Residue replacements in an antibody against a MaoC family dehydratase

Target, a MaoC family dehydratase from Pseudomonadota: MMTEVYTYDDFAVGQVLHSPRSLVIDCARIIAFGEEFDPQPAHLSEALAAKSQFGELVASGWHTGCVSMRLATETYRIADGGMGAGIEKMNWLRPVKPGDALRVEVTILAMRPSRSRPDRGLLTIHTRTLNQHDVAVMEMTANVLAPRRAAEVG
Starting antibody, heavy and light variable domains: VH: EVQLVESGAEVKKPGSSVKVSCMASGGSISNHVFSWVRQAPGQGLEWMGGIFLKFDLENYAQKFQGRVTITADASTSTVYMELSSLRSEDTAVYYCARLQQAEGKKGRHAGLDVWGQGTTVTVSS VL: QSALTQPASLSGSPGQSITISCSGSSSDIGALDFVSWYQQHPGKAPKLIIYDNSERPSGVSDRLSGSKSGTTASLTISGLQAEDEADYYCSSQADVLIPVFGGGTKLTVL

Folding the sequences together gives this model.
């Protein structure tokens, strides 16, 4: 059960945070995601994937992105969820296979108060998604508007 | 205990280039941010640029954009700063410095906790 | 072009307390949200003495303390000693790559 949330004022530039858990991507969820959102042969069945450029069933890059966001959200736990202000960079670095266990490493790259929303601050957050062998499979840099504690506004 | 050891003093002619090295003893450079900061005689500290090798990030002060290049070699634990088209105004002591890493779940805002001894670069005709 | 303003010089007598101020010159960006202080003796590299507004690195005397109120940060040196004679710089770093430095304060101990 999530009992603690953070505000802009709880973070620091250069801080590294690790996801509290890994999340396993299984075959059934890969296929379900592929059927709904990314119906390419490599994501739809073992048989179709065997004939694809990957030669085996792999998760859609977008599926890996959704898992990464879930883990990142569980890691930085911003009060009220924060507000996404954009993605500067997203790279898929390696395929993700059934049974891979994913975790994230979150780094705060920059912080600044919001000019238009003095009760808010902008965080530039880098998320690096790692498999069970500590190999990076994805990275993302996103801007998130987070609430500030009232005393910090002033 | 990490120490930053910079290359020796240099005397250069206007229009030439200088490349200063900064070797980190006792630690990896990939997980740390390194900054180059210079100080002209009798003047304050002036940030030139920085590098964060783990993320392939680098940035430069606008004043030096196009003249400064910062690189790193993880195999030798060395960070480099090259300044081209030297002018007499570039006479200064050049420092490399390392940013603290924040630890624990509650972040603390970092400062530059390890500094090189400084490299004097003199530009004269 | 310093976004952080410090007095150019200050002086004090041995045993006194002295406070060095650091004010942000830009209200649009959190130039003073996250303040560090550096001490620099002549001919030496700067040394980090305060980070995160008030935290001291290991080995830094508890005579040196930092605080922040509104848009002003302060470094206080209590029980002033001859070795405190140095240049002092405040700094703020809102981007992991970019420190911003004040113009520096020369402290003389008389």
């Amino acid at each position: 059960m999530m009992t603690e949330v953070y505000t802009y004022d709880d973070f620091a530039v250069g801080q590294v945070l690790h996801s509290p858990r890994s999340l396993v991507i299984d075959c059934a969820r890969i296929i379900a995601f592929g059927e709904e959102f990314d119906p390419q042969p490599a994501h739809l069945s073992e048989a179709l994937a065997a004939k694809s450029q990957f030669g085996e069933l792999v998760a859609s890059g977008w599926h890996t992105g959704c898992v990464s966001m879930r883990l990142a959200t569980e890691t930085y736990r911003i009060a009220d969820g924060g507000m996404g202000a954009g993605i500067e960079k997203m790279n898929w670095l390696r395929p993700v296979k059934p049974g891979d266990a994913l975790r994230v490493e979150v780094t705060i790259l920059a912080m600044r108060p919001s000019r238009s929303r003095p009760d808010r601050g902008l965080l530039t957050i880098h998320t690096r998604t790692l498999n069970q062998h500590d190999v990076a499979v994805m990275e993302m840099t996103a801007n998130v508007l987070a609430p500030r504690r009232a005393a910090e506004v002033g | 205990e990490v120490q930053l050891v910079e290359s020796g003093a240099e005397v250069k002619k206007p229009g030439s280039s200088v490349k200063v090295s900064c070797m980190a003893s006792g630690g990896s450079i990939s997980n740390h941010v390194f900054s180059w900061v210079r100080q002209a005689p009798g003047q304050g500290l002036e940030w030139m640029g920085g590098i964060f090798l783990k993320f392939d990030l680098e940035n430069y002060a606008q004043k030096f954009q196009g003249r400064v290049t910062i690189t790193a070699d993880a195999s030798t634990s060395t960070v480099y700063m090259e300044l081209s088209s030297l002018r007499s105004e570039d006479t200064a002591v050049y420092y490399c410095a390392r940013l603290q890493q924040a630890e624990g779940k509650k972040g603390r805002h970092a400062g530059l906790d390890v500094w090189g001894q400084g490299t004097t670069v003199t530009v004269s005709s | 072009q310093s976004a952080l303003t410090q007095p150019a010089s200050l002086s004090g007598s041995p045993g006194q307390s002295i406070t060095i101020s650091c004010s942000g010159s830009s209200s649009d960006i959190g130039a003073l949200d996250f303040v560090s202080w550096y001490q620099q003796h002549p001919g030496k590299a700067p040394k980090l003495i305060i980070y995160d507004n008030s935290e001291r690195p290991s080995g830094v005397s508890d005579r040196l303390s930092g605080s922040k109120s509104g848009t002003t940060a302060s470094l206080t040196i209590s029980g002033l000693q001859a070795e405190d004679e140095a240049d002092y710089y405040c700094s703020s770093q809102a981007d992991v790559l970019i420190p911003v430095f004040g113009g520096g304060t020369k402290l003389t101990v008389l």

Every structure and every change in binding described here was computed with a model, and none was measured in the laboratory. The prefixes H: and L: mark the antibody's heavy and light chains, and residues without a prefix belong to the target. Antibody residues are numbered sequentially along each chain.

The modelled site centered on two stretches of the target, Phe11 to Leu17 and Leu109 to Met111, with Glu105, Thr107, His126 and Arg128 nearby. Much of this surface is nonpolar, with charged groups around it. In the starting antibody, the second heavy-chain loop (CDR-H2) placed H:Lys54 in a salt bridge with Glu105, though near the like charge of Arg128. H:Phe55 lay against Thr107 and His126, and H:Leu57 against Leu109. In the third heavy-chain loop (CDR-H3), H:Ala102 and the backbone of H:Lys105 met Gln15, the backbone of H:Gly107 bonded to that of Asp10, and H:His109 reached Phe11, Ala12 and Met111. On the light chain, L:Phe34 covered Met111, L:Asp95 touched Ala110, and L:Val96 sat on Val13 and Leu109. The backbones of L:Ala94 and L:Val96 paired with those of Met111 and Leu109.

1. The first mutant carried two replacements, H:phenylalanine 55 to leucine in CDR-H2 and L:aspartate 33 to glutamate in CDR-L1. H:Phe55 had lain against Thr107 and His126, while L:Asp33 had only grazed Tyr8, Pro113 and Arg148. I'd call the pair a clear winner for predicted binding, by a large margin, and it became the baseline. H:Leu55 kept both of the old contacts, L:Glu33 rested on Pro113 and formed a salt bridge with Arg148, and H:Lys54 now also lay along Arg128. The new pairing of opposite charges may have helped, but the two replacements were not separated.

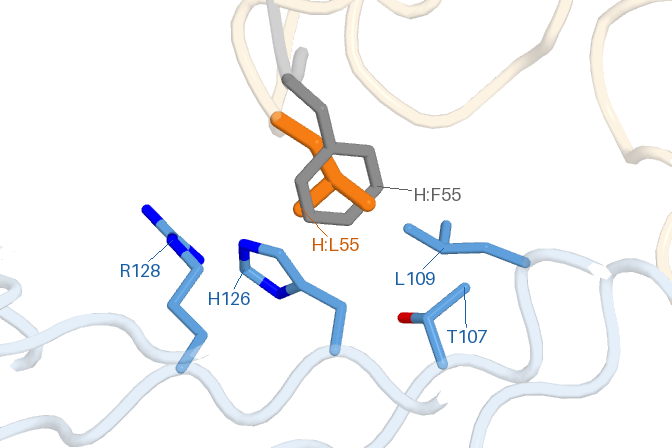
Close-up of H:phenylalanine 55 to leucine, old side chain gray and new one orange, with target residues Thr107, Leu109, His126 and Arg128 in blue. Throughout, dashed lines are the polar contacts of just the one model drawn; the text follows the consensus of the predictions, so the two can differ.

2. The next mutant combined H:leucine 55 to arginine with L:aspartate 95 to methionine, in CDR-L3. H:Leu55 had covered Thr107 and His126, and L:Asp95 had made slight contact with Val13, Leu109 and Ala110. The predicted effect of the pair on binding was strongly detrimental, and the baseline stood. The model gave no reliable placement for either new side chain, so there were no contacts to interpret. Arginine put a positive charge where a nonpolar side chain had been, a plausible cost, but this mutant alone could not assign the loss to either position.

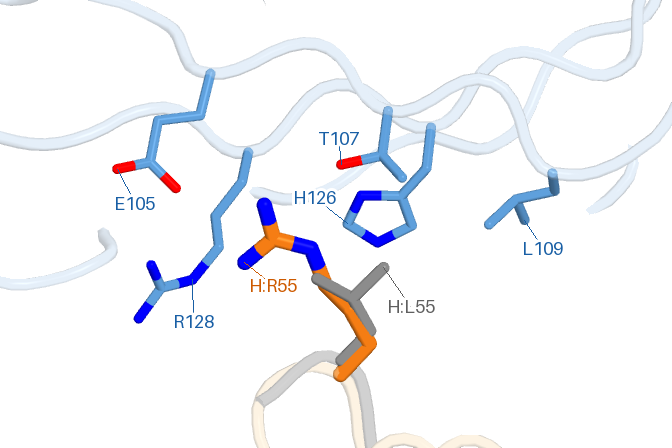
Close-up of H:leucine 55 to arginine, laid onto the earlier design's pose, with target residues Glu105, Thr107, Leu109, His126 and Arg128.

3. Here H:alanine 110 to tyrosine was tried, near the end of CDR-H3. The small alanine had come only lightly near Val13. Predicted binding was evaluated for this replacement, which hurt it badly, and the baseline was kept. The tyrosine could not be placed with confidence. The likeliest reason is size, since a large aromatic ring had to fit where a single methyl group had been.

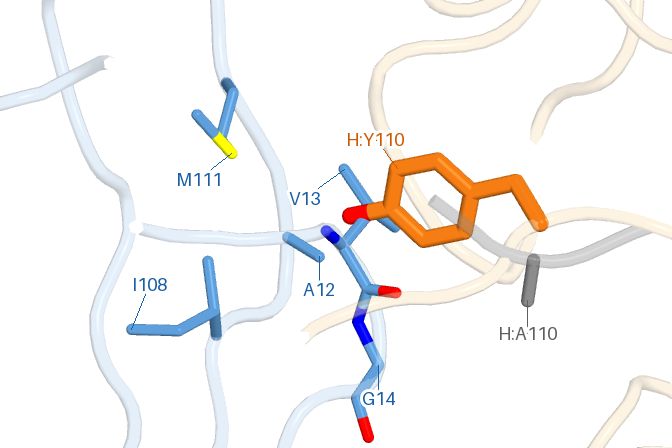
Close-up of H:alanine 110 to tyrosine, laid onto the earlier design's pose, with target residues Ala12, Val13, Gly14, Ile108 and Met111.

4. This mutant changed L:aspartate 95 to serine. The aspartate had made light contact with Val13, Leu109 and Ala110. Introduced into this binder, the replacement was a plain setback for predicted binding, and it was not carried forward. Serine made the same light contacts, so they do not explain the result. Loss of the negative charge is one possible cause, although the model showed no target partner for it.

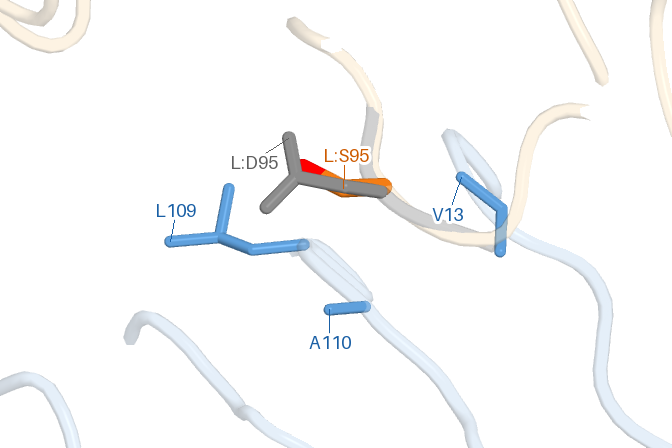
Close-up of L:aspartate 95 to serine, with target residues Val13, Leu109 and Ala110.

5. In CDR-H3, H:lysine 105 was replaced by tyrosine. The lysine's recorded contact was a hydrogen bond from its backbone to Gln15, with none from its side chain. Against the baseline, H:lysine 105 to tyrosine likely wins on binding, by a plain margin, and the mutant became the new baseline. The tyrosine side chain lay against Tyr6 and Leu17 and hydrogen-bonded to the backbone of Thr75. Elsewhere, H:Glu103 came to rest on Val16 and L:Glu33 gained a hydrogen bond to Tyr8. Tyrosine probably suited this spot because it offers both an aromatic ring and a polar hydroxyl.

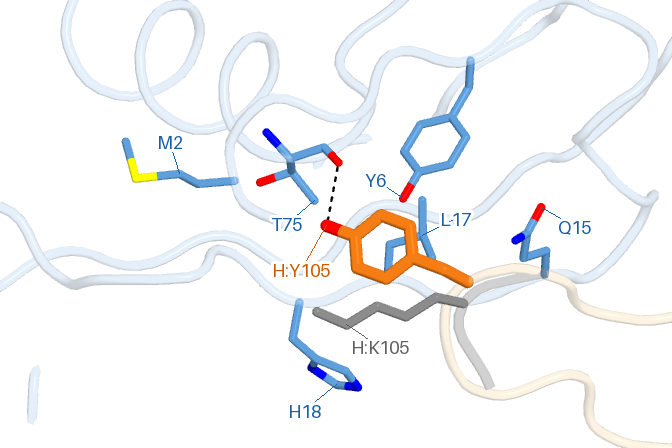
Close-up of H:lysine 105 to tyrosine, with target residues Met2, Tyr6, Gln15, Leu17, His18 and Thr75.

6. Two heavy-chain replacements came together, H:leucine 55 to aspartate and H:alanine 102 to leucine. H:Leu55 had covered Thr107 and His126; H:Ala102 had touched Gln15 and paired backbone to backbone with Val16. Predicted binding of this binder to the target, given both replacements, dropped sharply, and the baseline stayed. Neither new side chain could be placed reliably. A charged aspartate in place of a nonpolar leucine may have been costly, but the share owed to H:Leu102 is unknown.

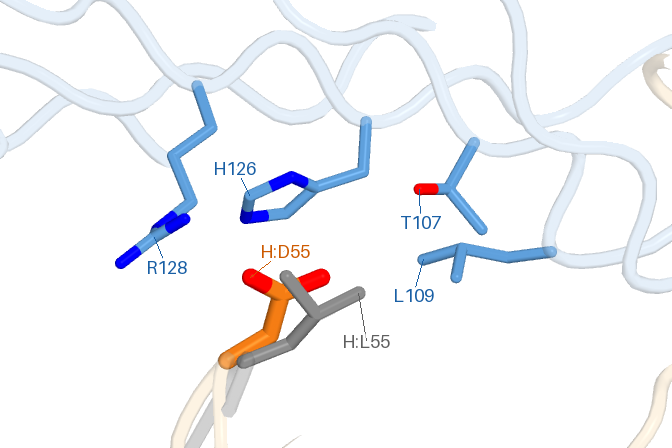
Close-up of H:leucine 55 to aspartate, laid onto the earlier design's pose, with target residues Thr107, Leu109, His126 and Arg128.

7. The replacement was L:glutamine 93 to valine, in CDR-L3. The glutamine had made only a glancing contact with Val13. I'd call this mutant neutral for predicted binding, and the baseline was unchanged. Valine made the same slight contact, while H:Ala102 lost its touch on Gln15. With so little contact at this position, its polarity probably mattered little.

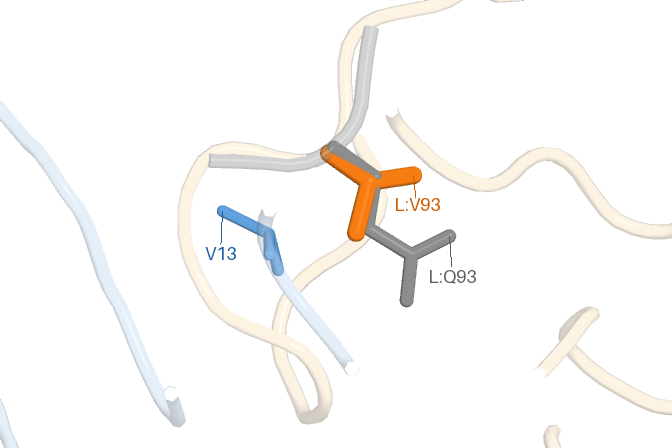
Close-up of L:glutamine 93 to valine, with target residue Val13.

8. This mutant changed H:glutamate 103 to leucine, in CDR-H3. The glutamate had rested on Val16 and hydrogen-bonded to His18. The predicted effect on binding was detrimental, to a plain degree, and the replacement was dropped. Leucine still covered Val16 but had no bond to His18. Losing that polar contact is the likely reason, since the nonpolar one survived.

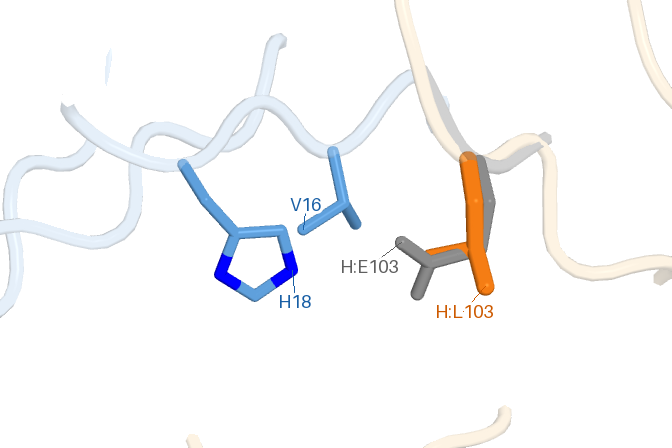
Close-up of H:glutamate 103 to leucine, with target residues Val16 and His18.

9. In CDR-L1, L:serine 27 was replaced by threonine. The serine had formed a hydrogen bond to Arg115 through its backbone. Predicted binding was evaluated for this mutant, and the replacement neither helped nor hurt it, so the baseline stayed. Threonine showed no lasting contact with the target. The lost bond had probably contributed little.

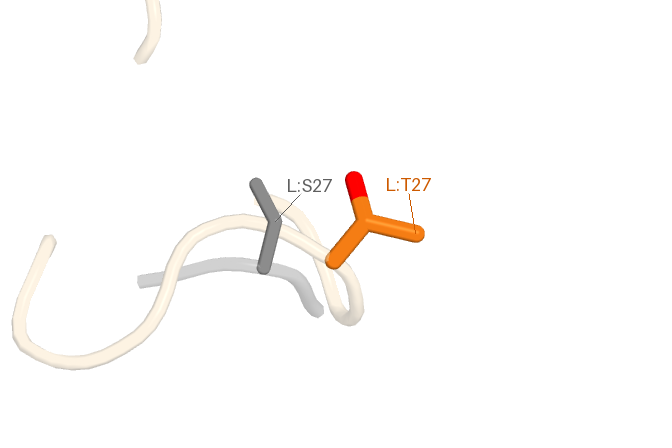
Close-up of L:serine 27 to threonine, with no target residue close enough to be drawn.

10. Next came L:valine 96 to isoleucine, in CDR-L3. The valine had sat on Val13 and Leu109, with a backbone pairing to Leu109. Introduced into this binder, the replacement was a neutral change for predicted binding and was not adopted. Isoleucine kept all of these contacts and added Gly14. Both side chains are nonpolar and similar in shape, which probably explains the tie.

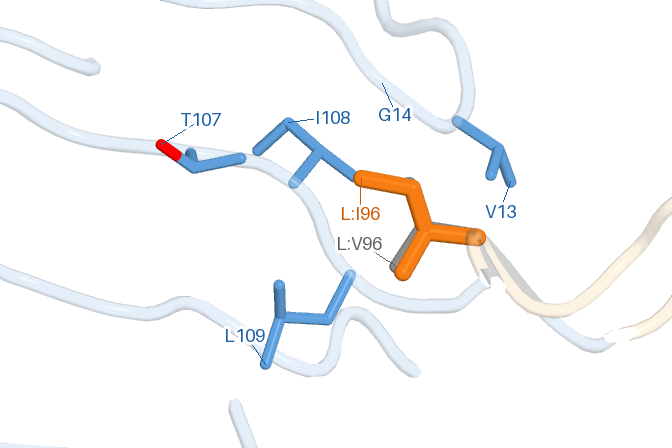
Close-up of L:valine 96 to isoleucine, with target residues Val13, Gly14, Thr107, Ile108 and Leu109.

11. This mutant changed L:glycine 30 to serine, in CDR-L1. The glycine had only brushed Pro113. Against the baseline, the replacement likely ties on binding, and the baseline was kept. Serine held no stable contact with the target, and L:Glu33 lost its hydrogen bond to Tyr8. Neither contact appears to have carried much weight in the prediction.

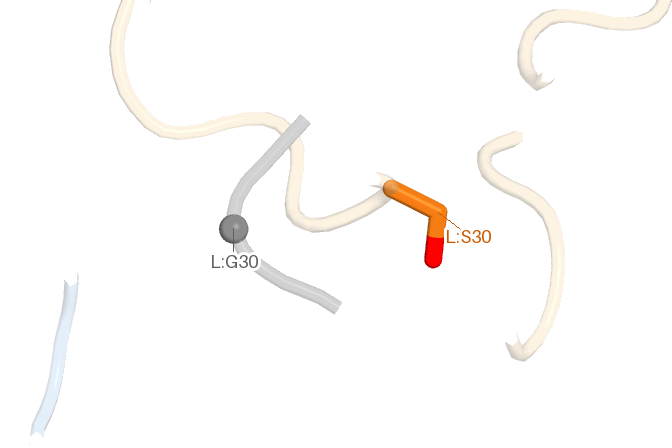
Close-up of L:glycine 30 to serine, with the old binder laid onto the new pose and no target residue close enough to be drawn.

12. Here H:alanine 102 to proline was tested. The alanine had touched Gln15 and paired through its backbone with Val16. Predicted binding of this binder to the target, given the replacement, stayed level, and the baseline did not change. Proline kept both contacts and also reached Gly14. H:Phe52 gained contact with Thr107 and H:Gln101 with Val16, but H:His109 lost its bond to the backbone of Phe11. These gains and losses may have roughly balanced.

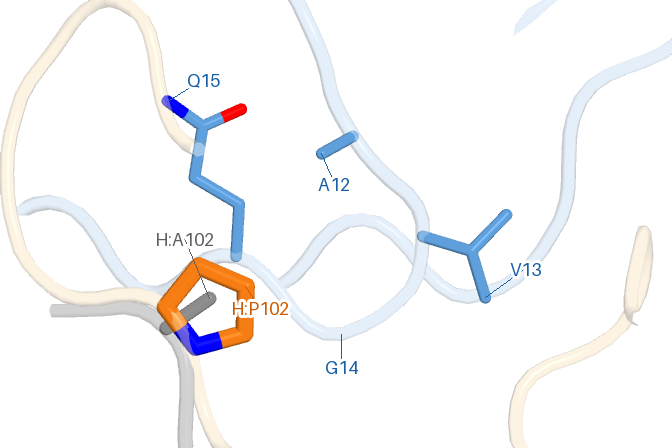
Close-up of H:alanine 102 to proline, with target residues Ala12, Val13, Gly14 and Gln15.

13. L:aspartate 95 to methionine, seen earlier only as half of a pair, was now made alone. The aspartate had rested on Ala110. I'd call this mutant a loser for predicted binding, by a large margin, and the baseline stood. Methionine still touched Ala110, so the contacts do not explain the loss. As with serine here, the negative charge was gone, which may be part of the cause.

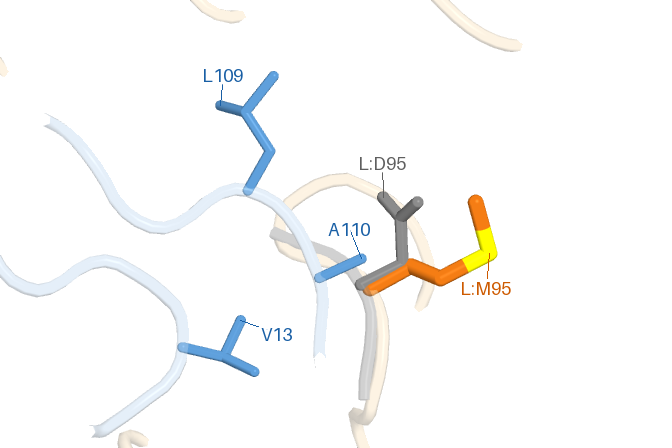
Close-up of L:aspartate 95 to methionine, with target residues Val13, Leu109 and Ala110.

14. In CDR-H3, H:glutamine 101 was replaced by methionine. The glutamine had made no stable contact with the target. The predicted effect on binding was favorable, to a plain degree, and the mutant became the new baseline. Methionine settled on Gly14 and Val16. Around it, the backbone of H:Ala102 paired with that of Gly14, the backbone of H:Tyr105 bonded to Gln15, and L:Phe34 reached Ala12. In exchange, H:Ala102 left Gln15, and H:His109 lost its contacts with Phe11 and Ala12. The likely reason is that methionine's long nonpolar chain suited Val16 better than a polar amide did.

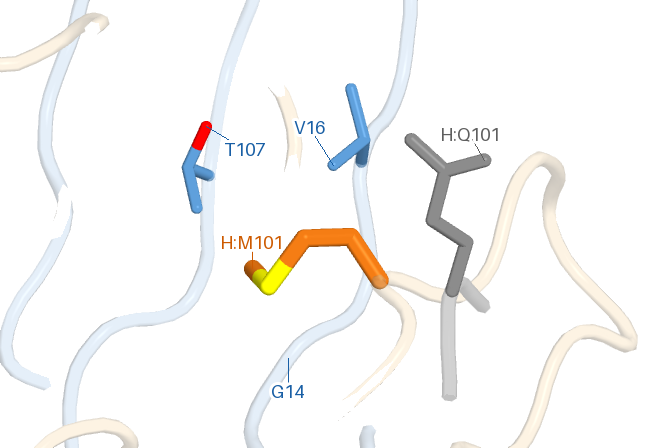
Close-up of H:glutamine 101 to methionine, with target residues Gly14, Val16 and Thr107.

15. H:leucine 55 to arginine was now made without a partner. The leucine had covered Thr107 and His126. Predicted binding was evaluated for this mutant, and the replacement hurt it severely, so the baseline remained. Arginine could not be placed with confidence. This result showed that arginine at this position was harmful by itself, probably because a charged group replaced a nonpolar one.

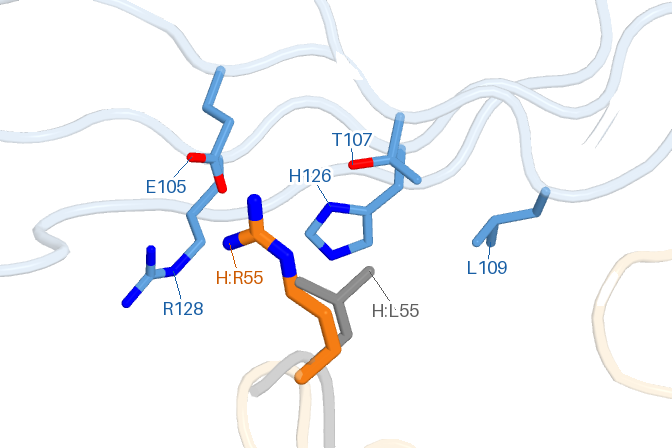
Close-up of H:leucine 55 to arginine as a single replacement, laid onto the earlier design's pose, with target residues Glu105, Thr107, Leu109, His126 and Arg128.

16. The mutant carried L:aspartate 28 to asparagine, in CDR-L1. The aspartate had made no stable contact with the target. Introduced into this binder, the replacement was a neutral change for predicted binding and was not carried forward. Asparagine made no stable contact either, so removing a charge here probably had little to act on.

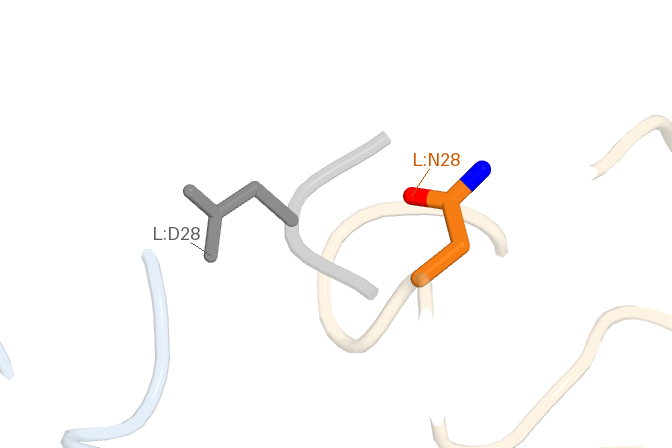
Close-up of L:aspartate 28 to asparagine, with the old binder laid onto the new pose and no target residue close enough to be drawn.

The best design was therefore the mutant from paragraph 14. It differed from the start by H:Leu55, H:Met101, H:Tyr105 and L:Glu33, and it was predicted to bind far better than the starting antibody.

Final antibody, heavy and light variable domains: VH: EVQLVESGAEVKKPGSSVKVSCMASGGSISNHVFSWVRQAPGQGLEWMGGIFLKLDLENYAQKFQGRVTITADASTSTVYMELSSLRSEDTAVYYCARLQMAEGYKGRHAGLDVWGQGTTVTVSS VL: QSALTQPASLSGSPGQSITISCSGSSSDIGALEFVSWYQQHPGKAPKLIIYDNSERPSGVSDRLSGSKSGTTASLTISGLQAEDEADYYCSSQADVLIPVFGGGTKLTVL

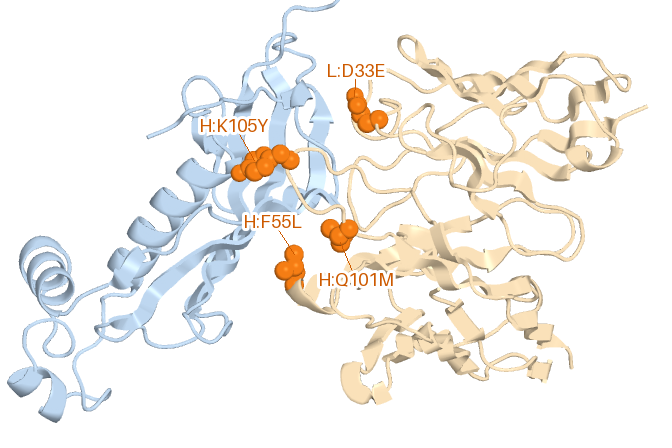
The whole final complex, with the target pale blue, the binder pale orange, and the side chains that differ from the start shown as orange spheres.

What this target wants from a binder

The predictions favor a heavy chain that matches the nonpolar strand around Val16 while meeting the polar groups beside it. H:101 favored a long nonpolar side chain, methionine, against Gly14 and Val16. H:103 favored glutamate, which covered Val16 and bonded to His18; leucine kept only the first contact and did worse. H:105 favored tyrosine, which in the final model reached Tyr6, Leu17, Thr75 and Arg77.

At H:55, facing Thr107 and His126, a nonpolar side chain was favored. Arginine was strongly unfavorable by itself, and aspartate was so in a pair. Leucine's advantage over phenylalanine remains uncertain, because it arrived together with L:Glu33, whose own value was never isolated and whose early contacts were not among the confident ones in the final model. H:110 favored a small residue, since tyrosine there was predicted to be very costly.

On the light chain, L:95 favored aspartate over both serine and methionine, for reasons the contacts leave open. L:96 accepted valine or isoleucine against Val13 and Leu109. H:102 accepted alanine or proline, while leucine was tried only beside a second change. The replacements tried at L:27, L:28, L:30 and L:93 made little difference, so those positions look less promising for gains. H:Lys54 with Glu105, H:Leu57 and L:Phe34 on nonpolar surface, and the backbone pairing of L:Ala94 with Met111 persisted into the final model. They were never varied, so keeping them is sensible but untested.